# Editing a minibinder against a DUF6973 domain

The surface covered by the binder in this run was a mostly helical patch on a DUF6973 domain-containing protein from Actinomycetes. It offered aromatic and aliphatic side chains alongside charged ones and a little loop. The binder was a 77-residue minibinder.

Target sequence: MGFLDQAIHAATGVPRLYAAGLKAGLGPAGAFEVLRISEAALRAAAAQGRGVPGRTNAMRHFMWQAVLTARFGRPAAATIARAQEQGTPRARDSRVDEHNNGVGQQHGLAHAEELKTLSTADAMALLVPVALEKWESDELIWIMPR

Starting binder sequence: SVAEIVMEAMVILLGKVEDDKDAKALGIALHNLIKNNGKPTKKSVADFKKVMDKIVKKNPSLKKDADKLIKKFEKEL

Predicted starting complex, target first:
């Protein structure tokens, strides 16, 4: 993937998530925070992919939704997740992502007090071992069974 | 347009501003640049410059990007 292609992809996705944050009622600072959380989750998950199919994607979806839910509540996190899925070109990939987003939302709700007081970087560092455990236990998925 | 410059700024700076307070200030400053019918004011550009100066102090590698963005917003005054 070339630098120009990555820049174009980032530019086309940024307005969608920013607008979703505004629609969810987070205000301008909150909407930008959604973008930061999404990027930070991608970066942290990519460091853990290690050539294992689907692991980066599964962990990314878990971690970003856990932080979004802890900071903004489940309704806002779900609204933002749906906006990202509207940019997903394949329905099967969307169902995988929807499952892993849901696991993240559940975790974020259960651990909101712990997560919402951390910086974005510290929250991701805390969530990496949790995401790896859920990957190893098949709670996070990379394809739909069957 | 000013909206395009704001989007460019978000893309360039995303993931490079590690301090949460600085990132929140940046989000507010970027919004303020476009909220006046897509036209920045002298104040909104000055505020953005202040936020970027603080960010660049912590991450000097962003100096060139910050200067370029500030110049683009100044051209829209």
């Amino acid at each position: 993937m070339g630098f120009l292609d990555q820049a174009i992809h980032a530019a086309t996705g940024v307005p969608r998530l920013y607008a979703a944050g505004l629609k969810a009622g987070l205000g301008p600072a909150g909407a930008f925070e959604v973008l930061r959380i999404s990027e930070a989750a991608l970066r942290a998950a990519a460091a853990q992919g290690r050539g294992v199919p689907g692991r980066t994607n599964a962990m990314r979806h878990f971690m970003w939704q856990a932080v979004l839910t802890a900071r903004f509540g489940r309704p806002a996190a779900a609204t933002i997740a749906r906006a990202q899925e509207q940019g997903t070109p394949r329905a099967r990939d969307s169902r995988v992502d929807e499952h892993n987003n849901g696991v993240g939302q559940q975790h974020g709700l259960a651990h909101a007090e712990e997560l919402k007081t951390l910086s974005t970087a510290d929250a991701m560092a805390l969530l990496v071992p949790v995401a790896l455990e859920k990957w190893e236990s098949d709670e996070l998925i990379w394809i739909m069974p069957r | 347009s000013v909206a395009e410059i704001v989007m460019e700024a978000m893309v360039i700076l995303l993931g490079k501003v590690e301090d949460d307070k600085d990132a929140k200030a940046l989000g507010i400053a970027l919004h303020n640049l476009i909220k006046n019918n897509g036209k920045p004011t002298k104040k909104s550009v000055a505020d953005f410059k202040k936020v970027m100066d603080k960010i660049v102090k912590k991450n000097p590698s962003l100096k060139k990007d910050a200067d370029k963005l500030i110049k683009k917003f100044e051209k829209e005054l």

Every complex described here was modelled, and every binding outcome is a prediction rather than a measurement. Each design was made from the best one so far, called the parent, and compared with it. Edits always refer to binder positions.

## The binder's first two helices

The first design was G27I+H31I, both in the binder's second helix. The starting binder had no reliable modelled placement on the target, so neither Gly27 nor His31 had known contacts. Judged against the parent, the pair conferred diminished predicted binding. The added hydrophobic bulk produced no dependable pose, leaving no contacts to explain the drop.

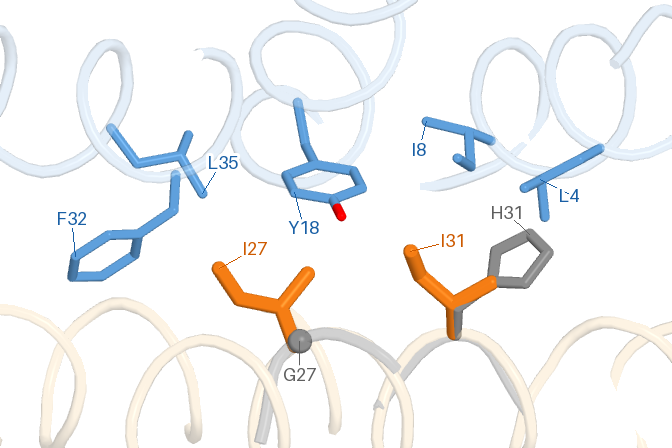
G27I+H31I near target Tyr18, Phe32 and Leu35, with the old binder laid onto the new pose, old side chains gray, new ones orange and target residues blue. Here and below, any dashes link polar atoms that lie close in one sampled model; the discussion ignores those that don't recur across predictions.

M10V+D20L shortened Met10 in the first helix and removed the charge of Asp20 in the second, neither of which had an assignable partner. The prediction was a worse binder. The pose stayed uncertain, and the two edits' effects could not be separated.

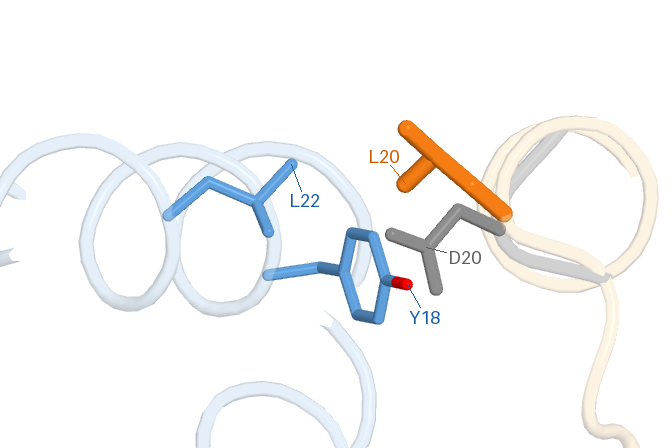
D20L near target Tyr18 and Leu22, with the old binder laid onto the new pose.

K24L swapped a second-helix lysine, also without known contacts, for a hydrophobic residue. Relative to the parent, it made a poorer predicted binder of the target. No trustworthy interface emerged to show why.

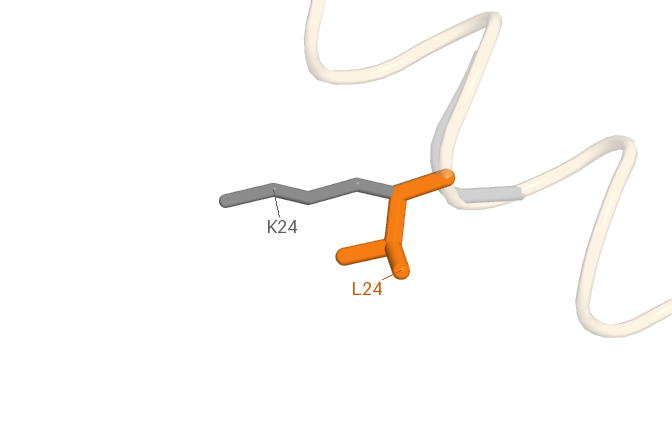
K24L, with the old binder laid onto the new pose and no target residue close enough to draw.

A23Y put a large aromatic ring in place of neighboring Ala23, whose partners were equally unknown. Compared with the parent, it was predicted to reduce affinity. The placement remained too uncertain to blame a particular clash.

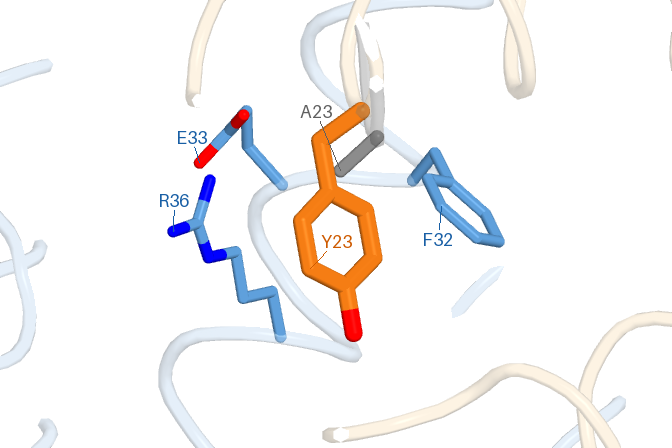
A23Y with target Phe32, Glu33 and Arg36.

A23V+L26A enlarged Ala23 modestly and trimmed Leu26, one turn along, still with no established contacts for either. This variant's predicted binding roughly paralleled the parent's. Neither had a credible pose, so the tie said little about what these positions tolerated, and the parent stayed.

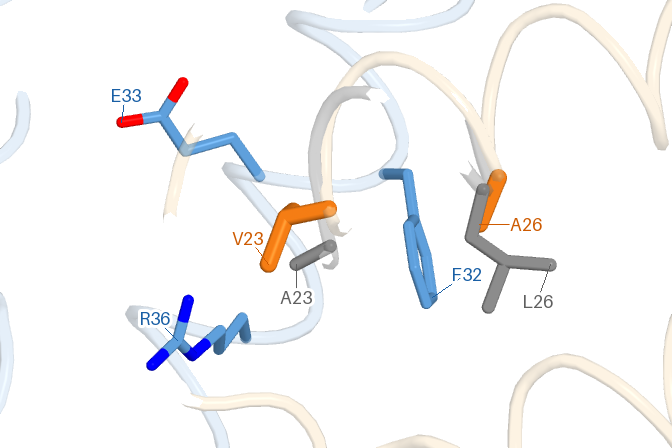
A23V+L26A with target Phe32, Glu33 and Arg36.

## Binder positions 10 and 31

G15E+H31Y put an acid at Gly15, in the loop between the helices, and a tyrosine at His31. Neither original residue could be located against the target. Modeling suggested that the binder lost affinity. Again there was no settled pose from which to read a cause.

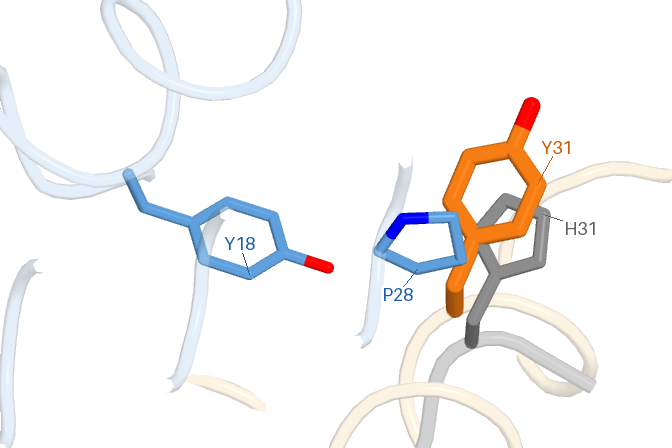
H31Y with target Tyr18 and Pro28.

M10Y exchanged the flexible Met10, still without defined contacts, for a rigid aromatic. Against the parent, it conferred weaker predicted binding. The tyrosine had no reliable contacts either, and the starting sequence remained the parent.

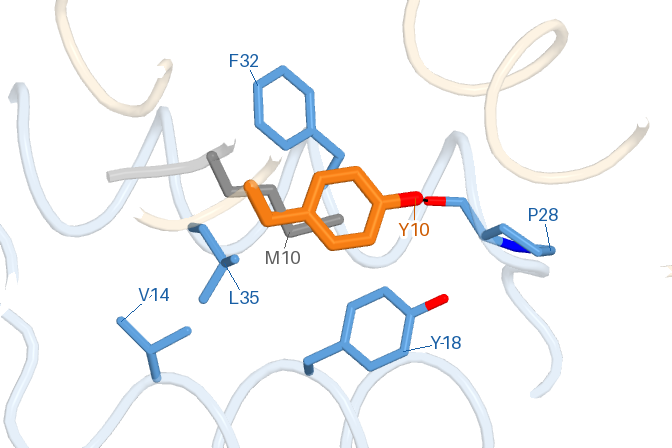
M10Y with target Val14, Tyr18, Pro28, Phe32 and Leu35.

M10A+H31D cut Met10 back to a methyl group and replaced His31 with a short acid, again at positions with no known partners. The prediction was a far better binder, now with a confident pose. Binder Ala10 packed against target Tyr18 and Phe32, while binder Asp31 rested on target Ala29 and hydrogen-bonded to its backbone.

Alanine probably let the first helix approach the aromatic rings closely. Target Ala29 lay near the start of a helix, where exposed backbone NH groups often welcome a carboxylate, which may explain the fit of aspartate. Since the edits came together, neither could take sole credit. Both were carried into the new parent.

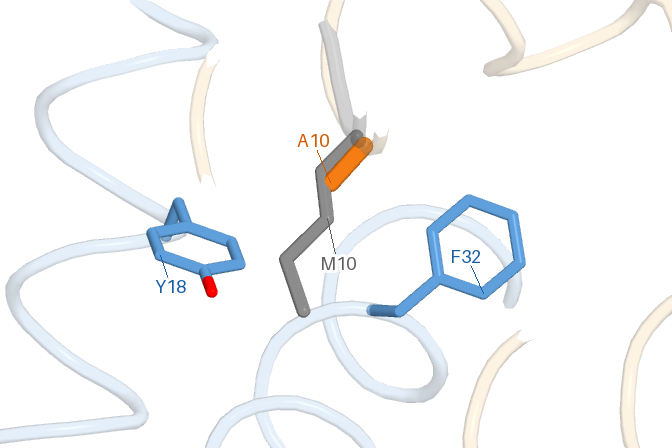
M10A with target Tyr18 and Phe32, with the old binder laid onto the new pose.

A10L enlarged the alanine that sat against target Tyr18 and Phe32. Relative to the new parent, it made a far poorer predicted binder, and the pose became unreliable. Leucine ordinarily suits aromatic neighbors, so the likely trouble was space: a longer side chain would hold the helix away from the surface.

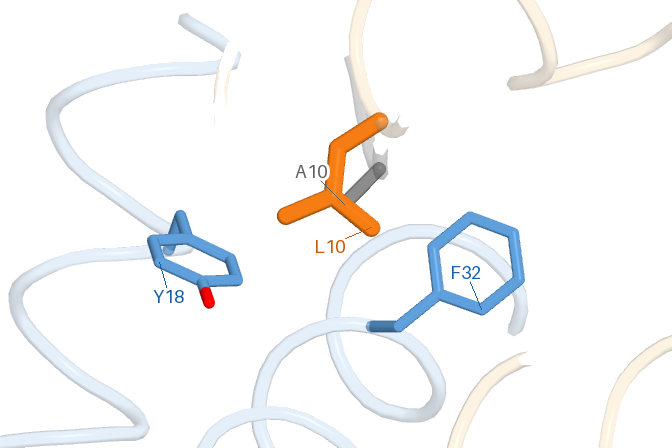
A10L with target Tyr18 and Phe32.

D31F replaced the aspartate that contacted target Ala29 and bonded to its backbone. It was predicted to reduce affinity sharply compared with the parent, and no dependable pose survived. Phenylalanine could not make that side-chain hydrogen bond, and its ring may also have been too bulky. The earlier isoleucine and tyrosine designs fitted this reading, although each included another edit.

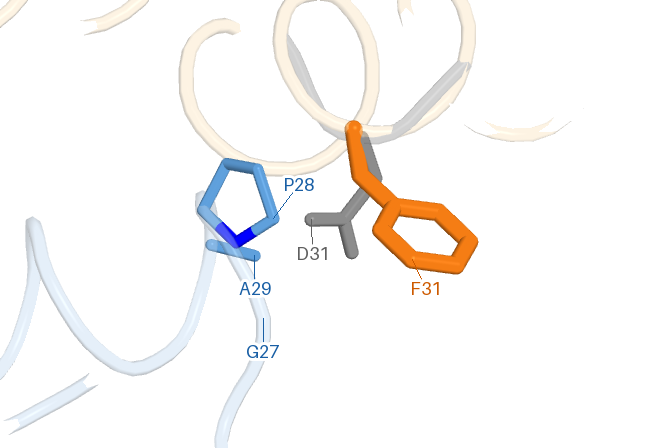
D31F near target Gly27, Pro28 and Ala29, with the variant laid onto the earlier design's pose.

## The first helix and the target's aromatic patch

L14Y changed binder Leu14, which packed against target Val14, Leu35 and Arg36. The variant's predicted binding far outperformed the parent's. Tyr14 kept those neighbors and also reached target Phe32 and Glu39. Elsewhere, the backbone of binder Val17 gained a hydrogen bond to target Arg36, and binder Asp20 gained one to the backbone of target Thr120.

Tyrosine plausibly suited this mixed site because its ring could cover hydrophobic surface while its hydroxyl tolerated the charged edge. The more distant gains suggested that the binder had also settled a little differently. L14Y was carried forward.

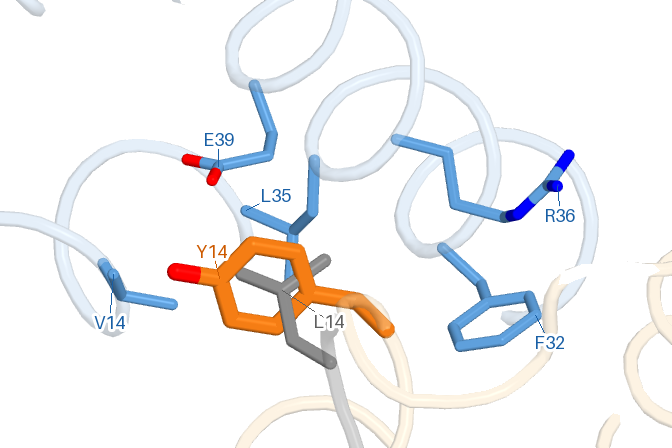
L14Y with target Val14, Phe32, Leu35, Arg36 and Glu39.

A10Y tried the same aromatic one turn earlier, where Ala10 in this parent packed against target Tyr18. Modeling suggested that the binder lost a great deal of affinity, along with its well-defined pose. Crowding was again the likely cause. Methionine, valine, leucine and tyrosine had all appeared at position 10, and only designs with alanine had docked convincingly.

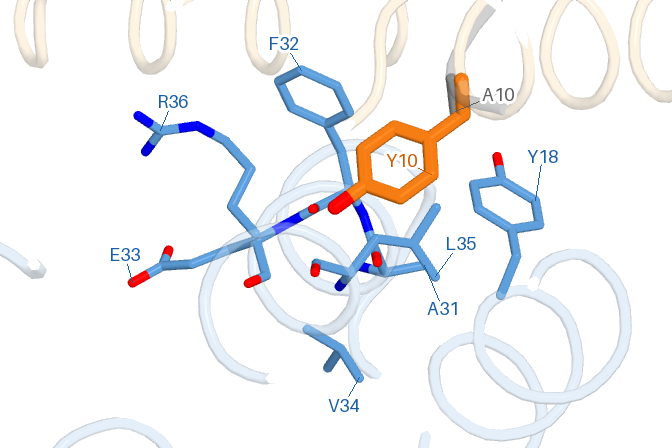
A10Y near target Tyr18, Phe32 and Leu35, with the variant laid onto the earlier design's pose.

## Around target Arg36 and Ala29

D20E lengthened binder Asp20 by one methylene. The aspartate formed a salt bridge with target Arg36, packed against Ser119 and hydrogen-bonded to the backbone of Thr120. Judged against the parent, the edit conferred improved predicted binding.

Glu20 preserved all of this, adding a salt bridge to target Arg71 and a hydrogen bond to the Thr120 side chain. With the charge unchanged, extra reach was the likely advantage. The earlier drop with leucine here was compatible with a preference for acid, though that design had another edit and no reliable pose. D20E joined the parent.

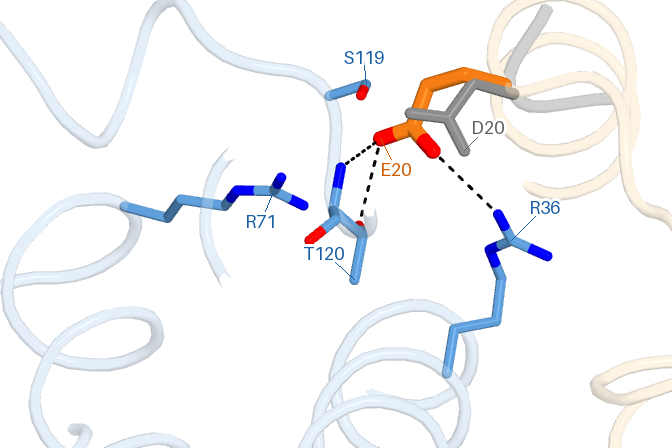
D20E with target Arg36, Arg71, Ser119 and Thr120.

E18P+D31S changed binder Glu18, a loop residue that only grazed target Arg36, and Asp31, which sat on target Ala29 and bonded to its backbone. The prediction was a much worse binder, with no credible placement. Serine, shorter and uncharged, may have been a poor substitute for the carboxylate. Proline could also have distorted the loop beside binder Val17, so the loss could not be assigned to either edit alone.

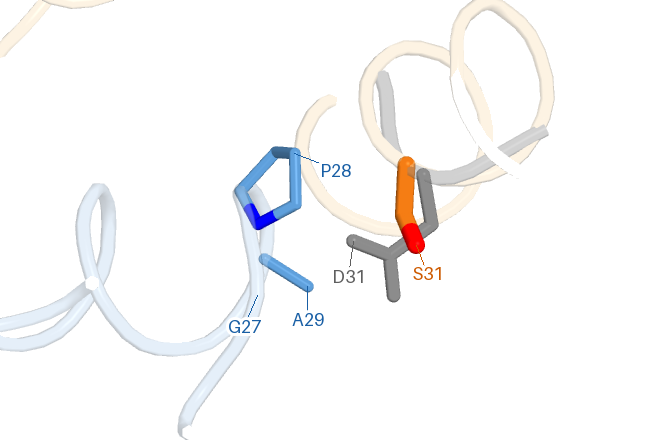
D31S near target Gly27, Pro28 and Ala29, with the variant laid onto the earlier design's pose.

## Beside target Phe32

L13K put a positive charge at Leu13 in the binder's first helix, which made only marginal contact with target Phe32. Relative to the parent, it made a much poorer predicted binder, and the pose was no longer trustworthy. So light a contact did not explain so large a loss. Leucine may have supported the binder's own helix packing, or lysine may have been unwelcome beside a hydrophobic patch.

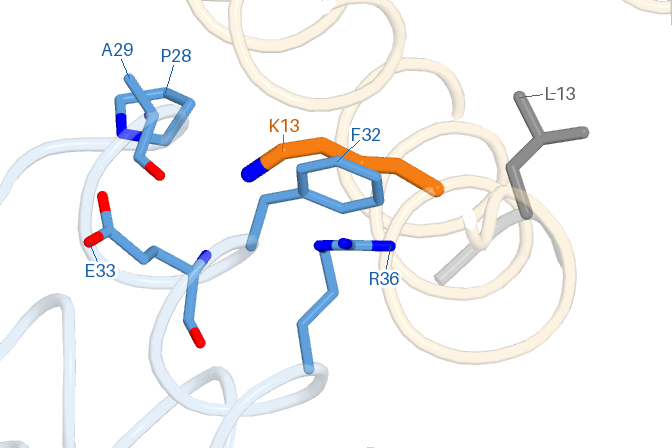
L13K near target Ala29, Phe32 and Arg36, with the variant laid onto the earlier design's pose.

L26F placed an aromatic ring at Leu26 in the binder's second helix, which packed against target Phe32. It was predicted to roughly preserve the parent's affinity. Phe26 still met Phe32, and binder Leu13 now packed there too, but binder Tyr14 lost its packing against target Phe32 and Arg36. The larger ring seemed to redistribute contacts without a net benefit, and the parent kept leucine.

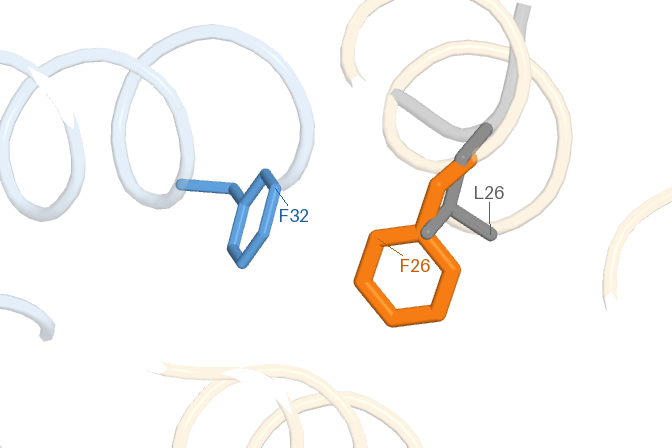
L26F with target Phe32.

L26I replaced that same leucine against target Phe32 with its isomer. This variant's predicted binding fell far short of the parent's, and its placement became uncertain. Size and hydrophobicity were essentially unchanged, which pointed to shape. Isoleucine branches right beside the backbone, unlike leucine and phenylalanine, and may have crowded the helix or failed to reach the ring.

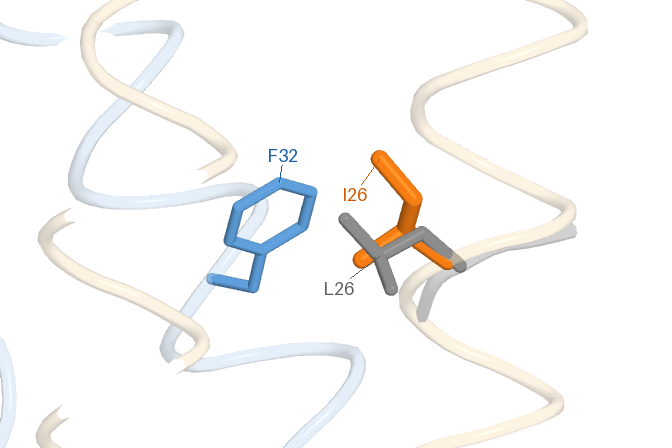
L26I near target Phe32, with the variant laid onto the earlier design's pose.

## What the target wants from a binder

The best design was M10A+L14Y+D20E+H31D. It was predicted to bind far better than the start and had a confidently modelled interface.

Its sequence was: SVAEIVMEAAVILYGKVEDEKDAKALGIALDNLIKNNGKPTKKSVADFKKVMDKIVKKNPSLKKDADKLIKKFEKEL

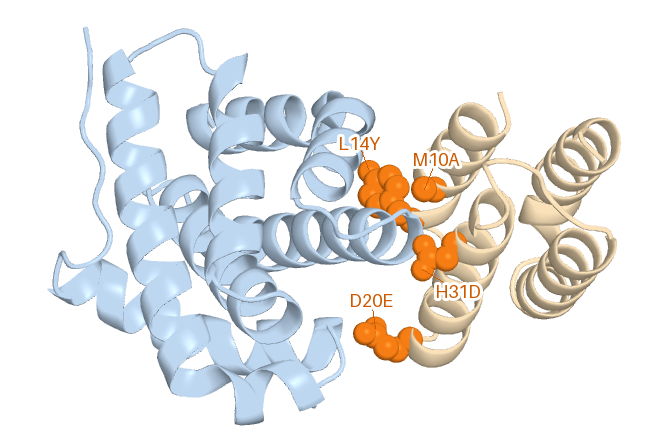
The whole final complex, with the target pale blue, the binder pale orange and side chains that differ from the start shown as orange spheres.

The predictions favored a hydrophobic center with closely matched side-chain shapes. Binder position 10 preferred a small alanine against target Tyr18 and Phe32, whereas position 14 benefited from a tyrosine spanning target Val14, Phe32, Leu35, Arg36 and Glu39. Position 26 accepted leucine or phenylalanine against Phe32. Around these, binder Val6 and Ile34 packed on target Pro28, Met7 on target Tyr18, and Val11 on target Val14, though none of those binder positions was varied.

At the edges, the models favored acids. Glutamate at binder position 20 reached target Arg36, Arg71 and Thr120, and aspartate at 31 bonded to the backbone of target Ala29. Target Arg36 also met the backbone of binder Val17 and packed against binder Ala23.

The predictions argued against bulk at position 10, lysine at 13, isoleucine at 26 and phenylalanine at 31. Proline at 18 and serine at 31 were disfavored as a pair, so the models gave reason to keep both the loop and Asp31 as they were.